# Fitting a Minibinder to a Helical Site on an MbcA/ParS/Xre Antitoxin Family Protein

How does a small protein hold a surface that is greasy in the middle and strongly charged around it? The target here is an MbcA/ParS/Xre antitoxin family protein from Rhodobacterales, and the binder is an 83-residue minibinder. Every structure and outcome below is computed, not measured: the effects are read from predicted complexes judged at the binding interface.

Target sequence: MSVREATINGAQSDERERIVTSALCKAVRKLGFTQAELADILGVSKSTASRIMSGTHILKENQKDYEIAVIFLRIFRSLDAITGGEDRVNLSWMRNENTALSGVPAAMVKNLTGLMNVVTYLDAQRAKI

Starting binder sequence: DLFEAIEDLIEEIYLFFLLFPDEFVEYLGISPEEIEALKELIINVFEFIRSNKGKGKDSKIVEIFLEKLEKLYKFAKRYFRKI

Structure prediction before any mutation:
Amino acid sequence: MSVREATINGAQSDERERIVTSALCKAVRKLGFTQAELADILGVSKSTASRIMSGTHILKENQKDYEIAVIFLRIFRSLDAITGGEDRVNLSWMRNENTALSGVPAAMVKNLTGLMNVVTYLDAQRAKI
Amino acid sequence: DLFEAIEDLIEEIYLFFLLFPDEFVEYLGISPEEIEALKELIINVFEFIRSNKGKGKDSKIVEIFLEKLEKLYKFAKRYFRKI
């Protein structure tokens, strides 16, 4: 592998991480999650969550918080597809009790088991449409 | 400007392939290997746009950009017939 090829591959990895981080920030804003809630979702400090939302911290592909962010993005995009792209409806869905999930989705996404239950439920609902 | 609009579109397309690869395999018949190749092509276009933002009136930069978009189009065209 040439030095030029290694440099290009490294730059592509950085762009993948920037795209995911930027999309996470957009989803967090659209769903009305606070930085404190984001910290709980990702399992990071509140200061790290603040830096993520300000653009000074980029999630790294091989770390747990990046993997959780990708799952959260799948949740948002699945929900957005089901509801037809209305931010108000998506926010309300996250904050209200869901009988099929036996919980409030916004609370459930703050731990891995709840996060996986929410994404699995939304994947199934998205497949029906 | 044009580069900004296309940057947003490319980002959205990348995220669909990243987040829902199994659906693209099933719906379009794209292999997992082809999905990875498409993601790399999209990132290459994205990096080019990001590096040349604000230079959209340079005829050489526009020419290179159109060549990259044509590669993406030809890739996608192979799969329209399967639908």

The target's site is built from helices. Its Ile19, Val20, Ala23, Val70 and Leu73 offer hydrophobic surface, while Arg16, Arg18, Lys26, Arg74, Arg77 and Arg126 bring positive charge, and Glu15 supplies a negative one. A binder therefore needs nonpolar side chains in some places and well-placed charges in others. The starting binder meets the site mainly with its first and third helices. Leu15 and Leu19 of helix 1 cover hydrophobic surface, Phe20 in the following loop lies against arginines, and Arg50 of helix 3 pairs with the target's Glu15.

Each design below changes the running best, which is at first the starting binder. Mutations that improve the prediction are carried forward together; otherwise the running best stays as it was. Before reading each outcome, try to guess it from the chemistry.

1. E12R and F16N / the target: favorable, by prediction, so both mutations are carried forward. Both positions are on helix 1. Glu12 forms a salt bridge with the target's Arg77, whereas Arg12 makes only slight contact with it. Phe16 scarcely meets Arg77, but Asn16 hydrogen-bonds to it. Glu11 also loses its packing against Ile19, and Leu15 its packing against Arg77. The new polar contact from Asn16 may offset these losses, though the pair does not show which mutation matters.

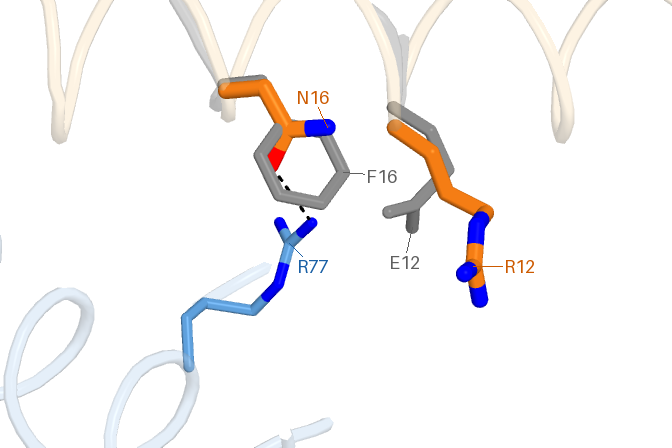
E12R and F16N near the target's Arg77, with old side chains in gray, new ones in orange and target residues in blue. Only one of the repeated predictions is pictured each time, with dashes for its possible hydrogen bonds; only those that persist from model to model count as bonds in the text.

2. If the binder is given L15F and E36D, it will likely bind the target much worse, so the running best stays. On helix 1, Leu15 packs against the target's Ile19 and Ala23; Phe15 covers both and adds Val20 and Leu73. Asp36, on helix 3, has no steady target contact, and neither did Glu36. Elsewhere Asp8 gains a salt bridge with Lys26, while Asp22 loses one with Arg74. The contacts do not explain so large a predicted drop. The larger aromatic ring may simply suit this spot poorly.

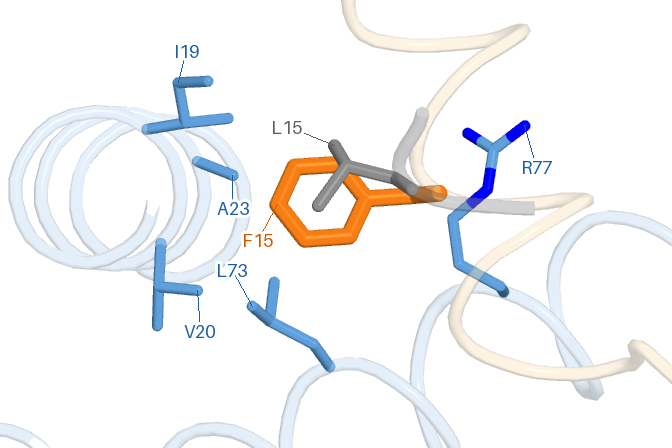
L15F beside the target's Ile19, Val20, Ala23, Leu73 and Arg77.

3. Once F20V and E40M are considered, binding of the binder to the target is expected to decrease sharply relative to the running best, which is kept. Phe20, in the loop after helix 1, packs against the target's Arg74, Arg77 and Arg126. Glu40, on helix 3, lies only loosely near Gln12 and Arg16. The variant's predicted pose is too uncertain to give reliable new contacts. Valine is smaller and lacks the aromatic face that can rest against arginine, a plausible part of the loss, but E40M may contribute too.

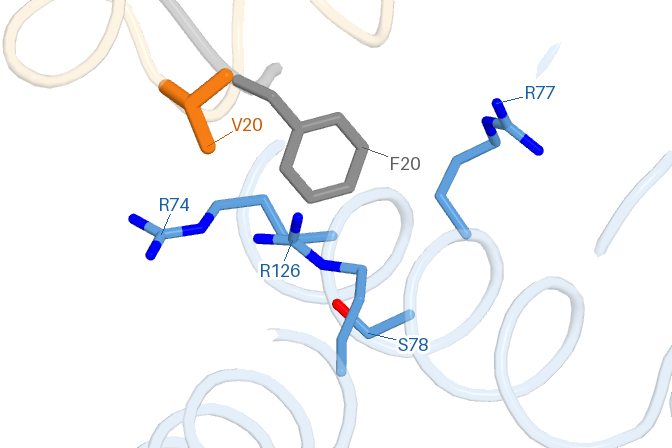
F20V near the target's Arg74, Arg77, Ser78 and Arg126.

4. Our model estimates that Y14M and D22Y together greatly diminish binding, and neither is kept. Tyr14, on helix 1, packs against the target's Ile19, and Asp22, at the start of the second helix, forms a salt bridge with Arg74. No trustworthy placement emerges for Met14 or Tyr22. One likely cost is electrostatic, because D22Y removes a negative charge facing an arginine. The share owed to Y14M remains unknown.

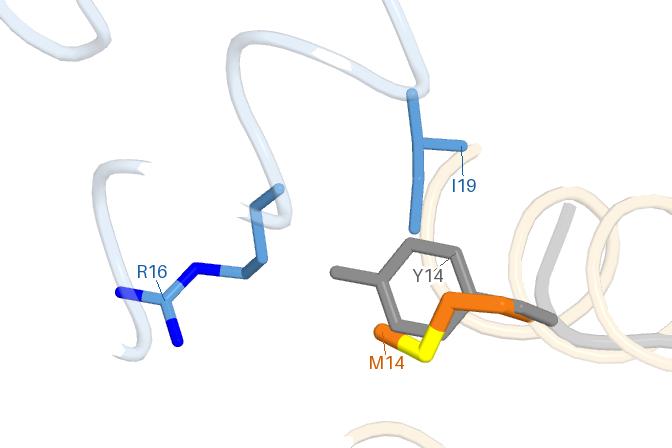
Y14M near the target's Arg16 and Ile19.

5. Once R12E, L15I and P32E are made, the predicted interaction with the target is strengthened, and all three join the running best. Position 12 returns to glutamate, though its contact with the target's Arg77 remains slight. Ile15 holds Ile19 and Ala23, as Leu15 did, and adds Val20 and Arg77. Glu32, on helix 3, has no steady target contact, like Pro32 before it. Asp8 gains a salt bridge with Lys26 and Glu11 a hydrogen bond to Ser22, while Asp22 loses its salt bridge with Arg74. The broader hydrophobic contact of Ile15 may help, but the three mutations are not separated.

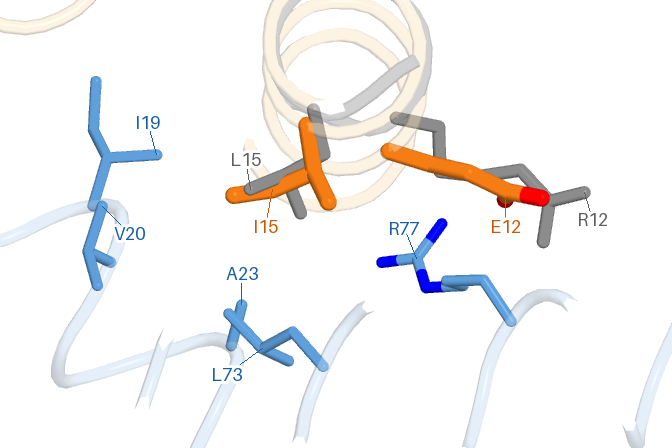
L15I and R12E near the target's Ile19, Val20, Ala23, Leu73 and Arg77.

6. L19N and F46Y / the target: unfavorable, by prediction, and the running best is unchanged. Leu19, near the end of helix 1, packs against the target's Leu73, Arg74 and Arg77, and its backbone hydrogen-bonds to Arg74. Asn19 keeps the backbone bond but packs only on Arg74. On helix 3, Phe46 packs against Glu15 and Ile19, while Tyr46 keeps only Ile19. Small gains appear elsewhere, including Tyr14 against Arg16. A polar amide is probably a weaker partner for Leu73 than leucine is, although F46Y could share the blame.

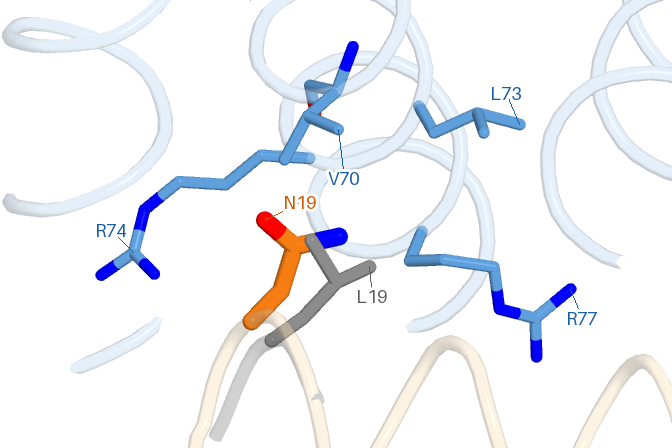
L19N near the target's Val70, Leu73, Arg74 and Arg77.

7. If the binder is given F20N and E23M, it will likely bind the target much worse, so both are dropped. Phe20 packs on the target's Arg74, Arg77 and Arg126; Asn20 makes only light contact with Arg74 and Arg126. Glu23, on helix 2, has a salt bridge with Arg126, and Met23 has no steady contact at all. The variant thus loses both an aromatic surface and a negative charge beside the arginines. Either loss could plausibly hurt, and together they cannot be ranked.

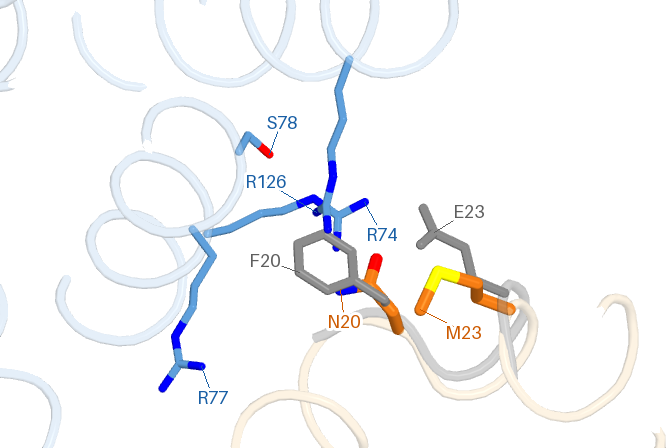
F20N and E23M near the target's Arg74, Arg77, Ser78 and Arg126.

8. Once L19T and F20Y are considered, binding of the binder to the target is expected to decrease relative to the running best, which stays in place. Thr19 retains contact with the target's Leu73 and Arg74, along with the backbone hydrogen bond to Arg74, but loses Arg77. Tyr20 keeps all three arginine contacts of Phe20 and adds hydrogen bonds to Arg126, to Ser78 and to Ser78's backbone. More hydrogen bonds, then, do not guarantee a better prediction. The smaller, more polar threonine may be one cause, but the pair leaves this open.

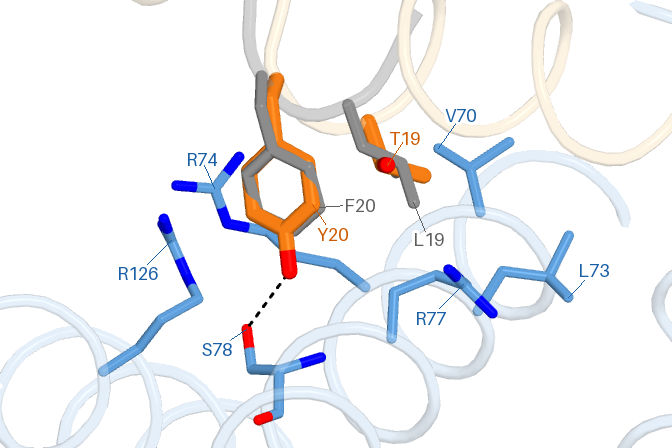
F20Y and L19T near the target's Val70, Leu73, Arg74, Arg77, Ser78 and Arg126.

9. Our model estimates that L18I and E47R together greatly diminish binding, and the running best is retained. Residue 18, on helix 1, grazes the target's Val20 as either leucine or isoleucine. On helix 3, Glu47 packs against Glu15, whereas Arg47 makes only glancing contact with Ala11 and Glu15. Ile43 also loses its packing on Arg16, while Tyr14 gains contact there. Opposite charges might suggest that Arg47 would pair with Glu15, yet no salt bridge appears. These modest changes do not account for the size of the drop.

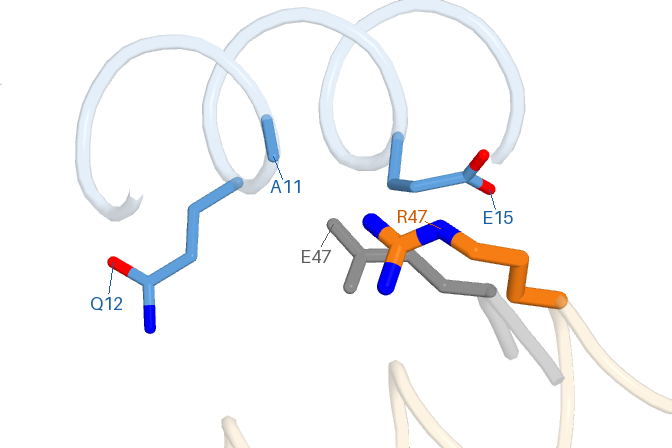
E47R near the target's Ala11, Gln12 and Glu15.

10. Once Y14V, E47Y and R50D are made, the predicted interaction with the target is severely undermined, and none is kept. Tyr14 packs on the target's Ile19, and Glu47 on Glu15. Arg50, also on helix 3, forms a salt bridge with Glu15, despite lying close to the like-charged Arg18. The new side chains have no dependable modelled positions. R50D replaces an attraction to Glu15 with a likely repulsion, a reasonable partial explanation, but three simultaneous mutations prevent a firm assignment.

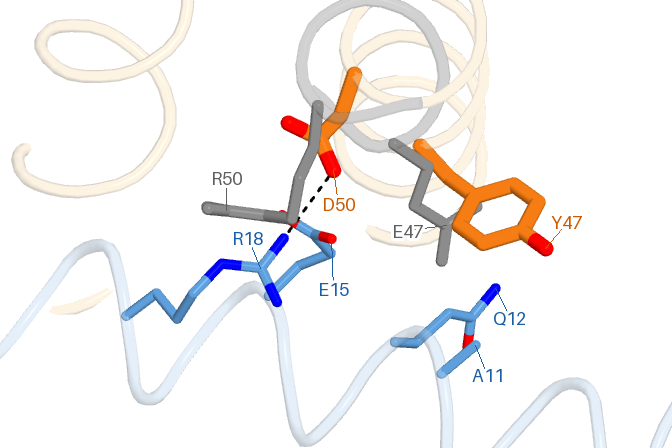
E47Y and R50D near the target's Ala11, Gln12, Glu15 and Arg18.

11. L19K and R50E / the target: strongly unfavorable, by prediction, so the running best stands. Leu19 packs against the target's Leu73, Arg74 and Arg77, with its backbone hydrogen-bonded to Arg74. Arg50 has its salt bridge with Glu15. The model does not settle on a reliable pose for the variant, so its new contacts cannot be read. Both substitutions tend to set like charges together, lysine near two arginines and glutamate near Glu15, which probably works against binding.

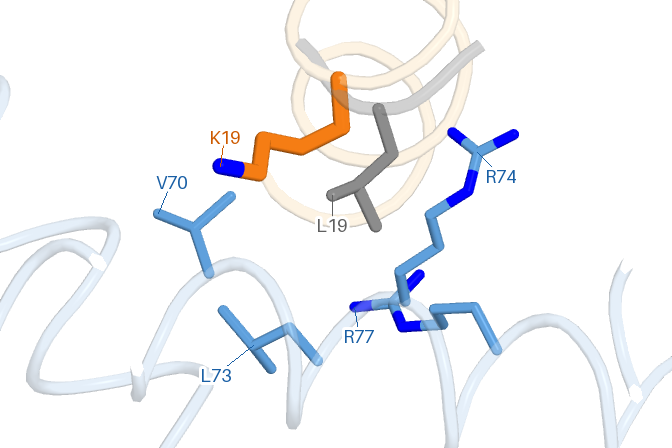
L19K, laid onto the earlier design's pose, near the target's Val70, Leu73, Arg74 and Arg77.

12. If the binder is given Y14K and F20H, it will likely bind the target much worse, and the running best is not changed. Tyr14 packs on the target's Ile19; Phe20 covers Arg74, Arg77 and Arg126. The positions of Lys14 and His20 are not predicted with confidence. A charged lysine is a poor chemical match for hydrophobic Ile19, which may explain part of the result. The effect of histidine cannot be separated from it.

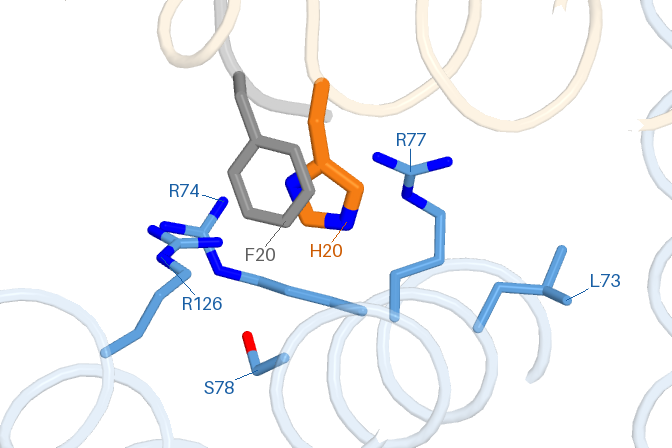
F20H near the target's Leu73, Arg74, Arg77, Ser78 and Arg126.

13. Once F20Y and E23Q are considered, binding of the binder to the target is expected to decrease relative to the running best, so neither is adopted. Tyr20 again keeps the contacts with the target's Arg74, Arg77 and Arg126, and hydrogen-bonds to Ser78 and its backbone. At position 23, glutamate's salt bridge with Arg126 becomes a hydrogen bond from neutral glutamine. Losing that negative charge beside an arginine is a likely cost, though F20Y may add its own.

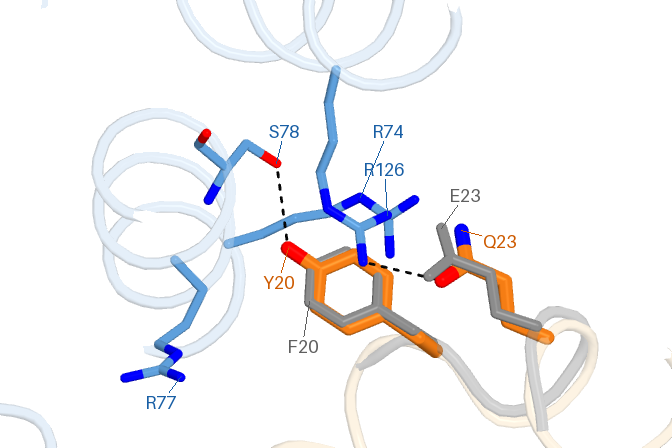
F20Y and E23Q near the target's Arg74, Arg77, Ser78 and Arg126.

14. Our model estimates that D8S and F46Y together diminish binding, and the running best remains. Asp8, on helix 1, forms a salt bridge with the target's Lys26; Ser8 makes only slight contact with it. Tyr46 packs against Glu15 and Ile19, just as Phe46 does. Glu11 exchanges contact with Ala23 for contact with Ile19, and Glu47 now sits near like-charged Glu15. The lost attraction to Lys26 is a sensible candidate for the decline, but F46Y is not cleared.

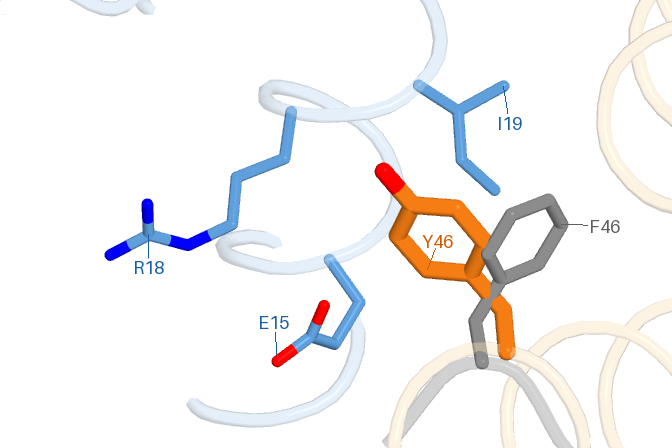
F46Y near the target's Glu15, Arg18 and Ile19.

15. Once I15W and F20Y are made, the predicted interaction with the target is severely undermined, and both are set aside. Ile15 packs against the target's Ile19, Val20, Ala23 and Arg77, and Phe20 against its three arginines. The variant yields no pose firm enough to show what Trp15 or Tyr20 touches. Tryptophan is much larger than isoleucine and may be too bulky here, but the contacts cannot confirm this.

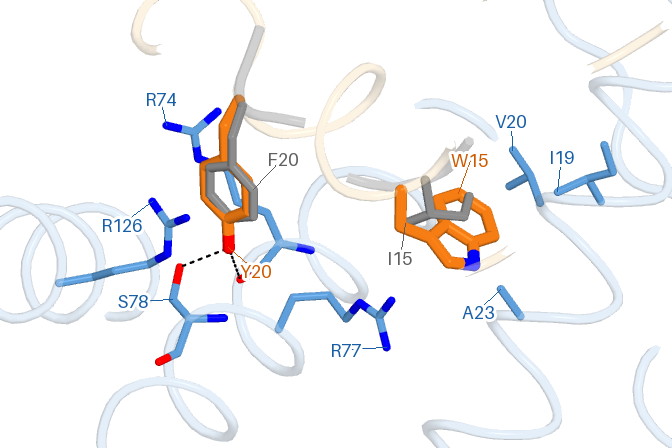
I15W and F20Y near the target's Ile19, Val20, Ala23, Arg74, Arg77, Ser78 and Arg126.

16. I15L and L19M / the target: strongly unfavorable, by prediction, and the running best persists. Leu15 keeps the target's Ile19 and Ala23 but loses Val20 and Arg77. Met19 preserves every listed contact of Leu19, including the backbone hydrogen bond to Arg74. Glu11 loses its hydrogen bond to Ser22 and its packing on Ser22 and Ala23. The narrower contact at position 15 may contribute, but unchanged contacts do not prove that L19M is harmless.

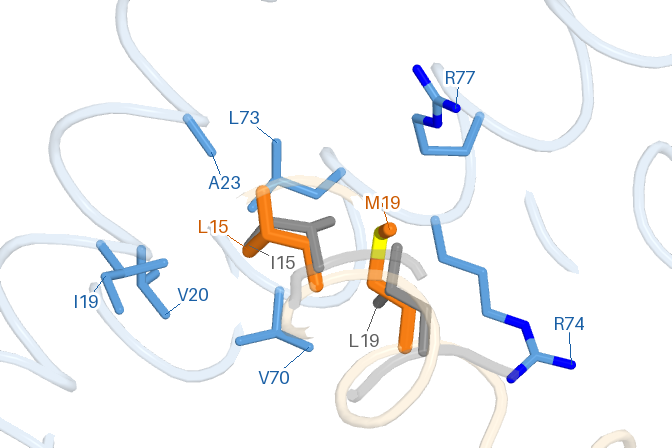
L19M and I15L near the target's Ile19, Val20, Ala23, Val70, Leu73, Arg74 and Arg77.

17. If the binder is given E7L and A37Y, it will likely bind the target better, and both mutations enter the running best. Residue 7 is on helix 1 and residue 37 on helix 3. Neither has a steady contact with the target before or after the change. The interface contacts therefore offer no explanation for the predicted gain, nor do they show which mutation is responsible.

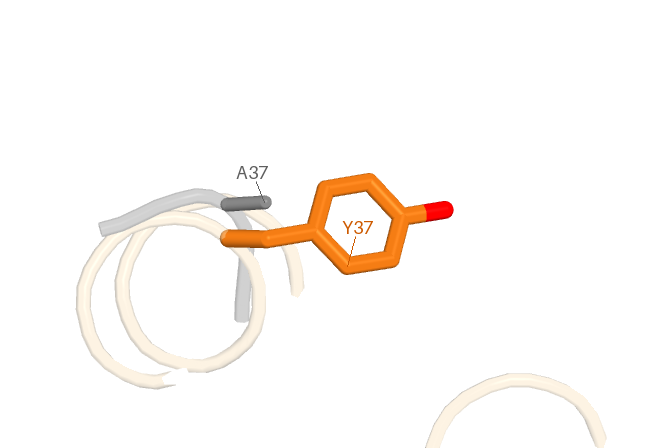
A37Y on the binder's third helix, with no target residue close enough to be drawn.

18. Once L19N and K39M are considered, binding of the binder to the target is expected to decrease sharply relative to the running best, which is kept. Asn19 holds its backbone hydrogen bond and packing on the target's Arg74, but loses Leu73 and Arg77. Residue 39, on helix 3, has no steady target contact as lysine or methionine. Ile15 loses Ile19, and Glu12 comes near like-charged Asp80. Replacing leucine's hydrophobic side chain with a polar one probably costs contact here, though K39M leaves some doubt.

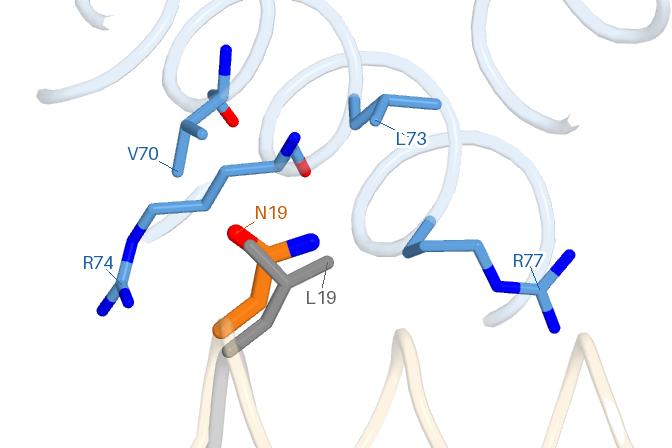
L19N near the target's Val70, Leu73, Arg74 and Arg77.

19. Our model estimates that I43V and E47K together diminish binding, so neither is carried forward. Ile43, on helix 3, packs against the target's Gln12, Glu15 and Arg16; the smaller Val43 reaches only Glu15. Lys47 packs on Glu15, as Glu47 does, with no salt bridge seen despite the opposite charges. The reduced reach of valine is a plausible cause, but E47K may also matter.

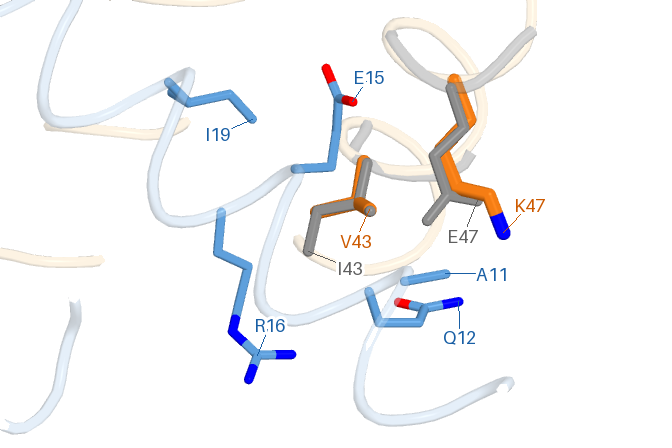
I43V and E47K near the target's Ala11, Gln12, Glu15, Arg16 and Ile19.

The overall best is the design formed at E7L and A37Y. Relative to the starting binder it carries E7L, L15I, F16N, P32E and A37Y, with position 12 back at glutamate, and it is predicted to bind far better.

Final binder sequence: DLFEAILDLIEEIYINFLLFPDEFVEYLGISEEEIEYLKELIINVFEFIRSNKGKGKDSKIVEIFLEKLEKLYKFAKRYFRKI

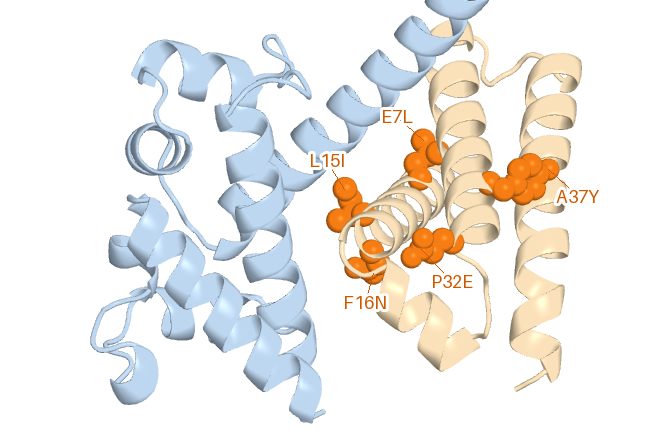
The whole final complex, with the target in pale blue, the binder in pale orange and the side chains that differ from the start as orange spheres.

What does this target want from a binder? The predictions favor a hydrophobic center on helix 1. Ile15 meets the target's Ile19, Val20 and Ala23, while Leu19 covers Leu73 and neighboring arginines. Leucine, phenylalanine and tryptophan at position 15 all appear in losing sets, as do asparagine, threonine, lysine and methionine at position 19. Tyr14 and Phe46 support the contact with Ile19, and Ile43 broadens the edge near Gln12, Glu15 and Arg16.

At position 20, the predictions favor phenylalanine against Arg74, Arg77 and Arg126. Tyrosine keeps those contacts and can add hydrogen bonds, yet each set containing it falls short. Because every one also changes another position, tyrosine's own effect remains unsettled.

Charge needs to match its surroundings. In the final model, acids at positions 8, 11, 12 and 23 pair with Lys26, Arg77 or Arg126, Asn16 hydrogen-bonds to Arg77, and Arg50 pairs with Glu15. It seems wise to avoid removing these acids, placing lysine at position 19 or putting an acid at position 50. Position 12 is less clear, since arginine also appeared in an improving set. Position 47 warns against simple charge matching: glutamate is retained beside Glu15, while sets with arginine or lysine there fare worse.

Finally, changes away from the interface deserve attention. E7L and A37Y accompany a predicted gain without touching the target steadily, so contacts alone do not tell the whole story. Most of these lessons come from combined mutations; testing each one singly would be the clearest way to sharpen them.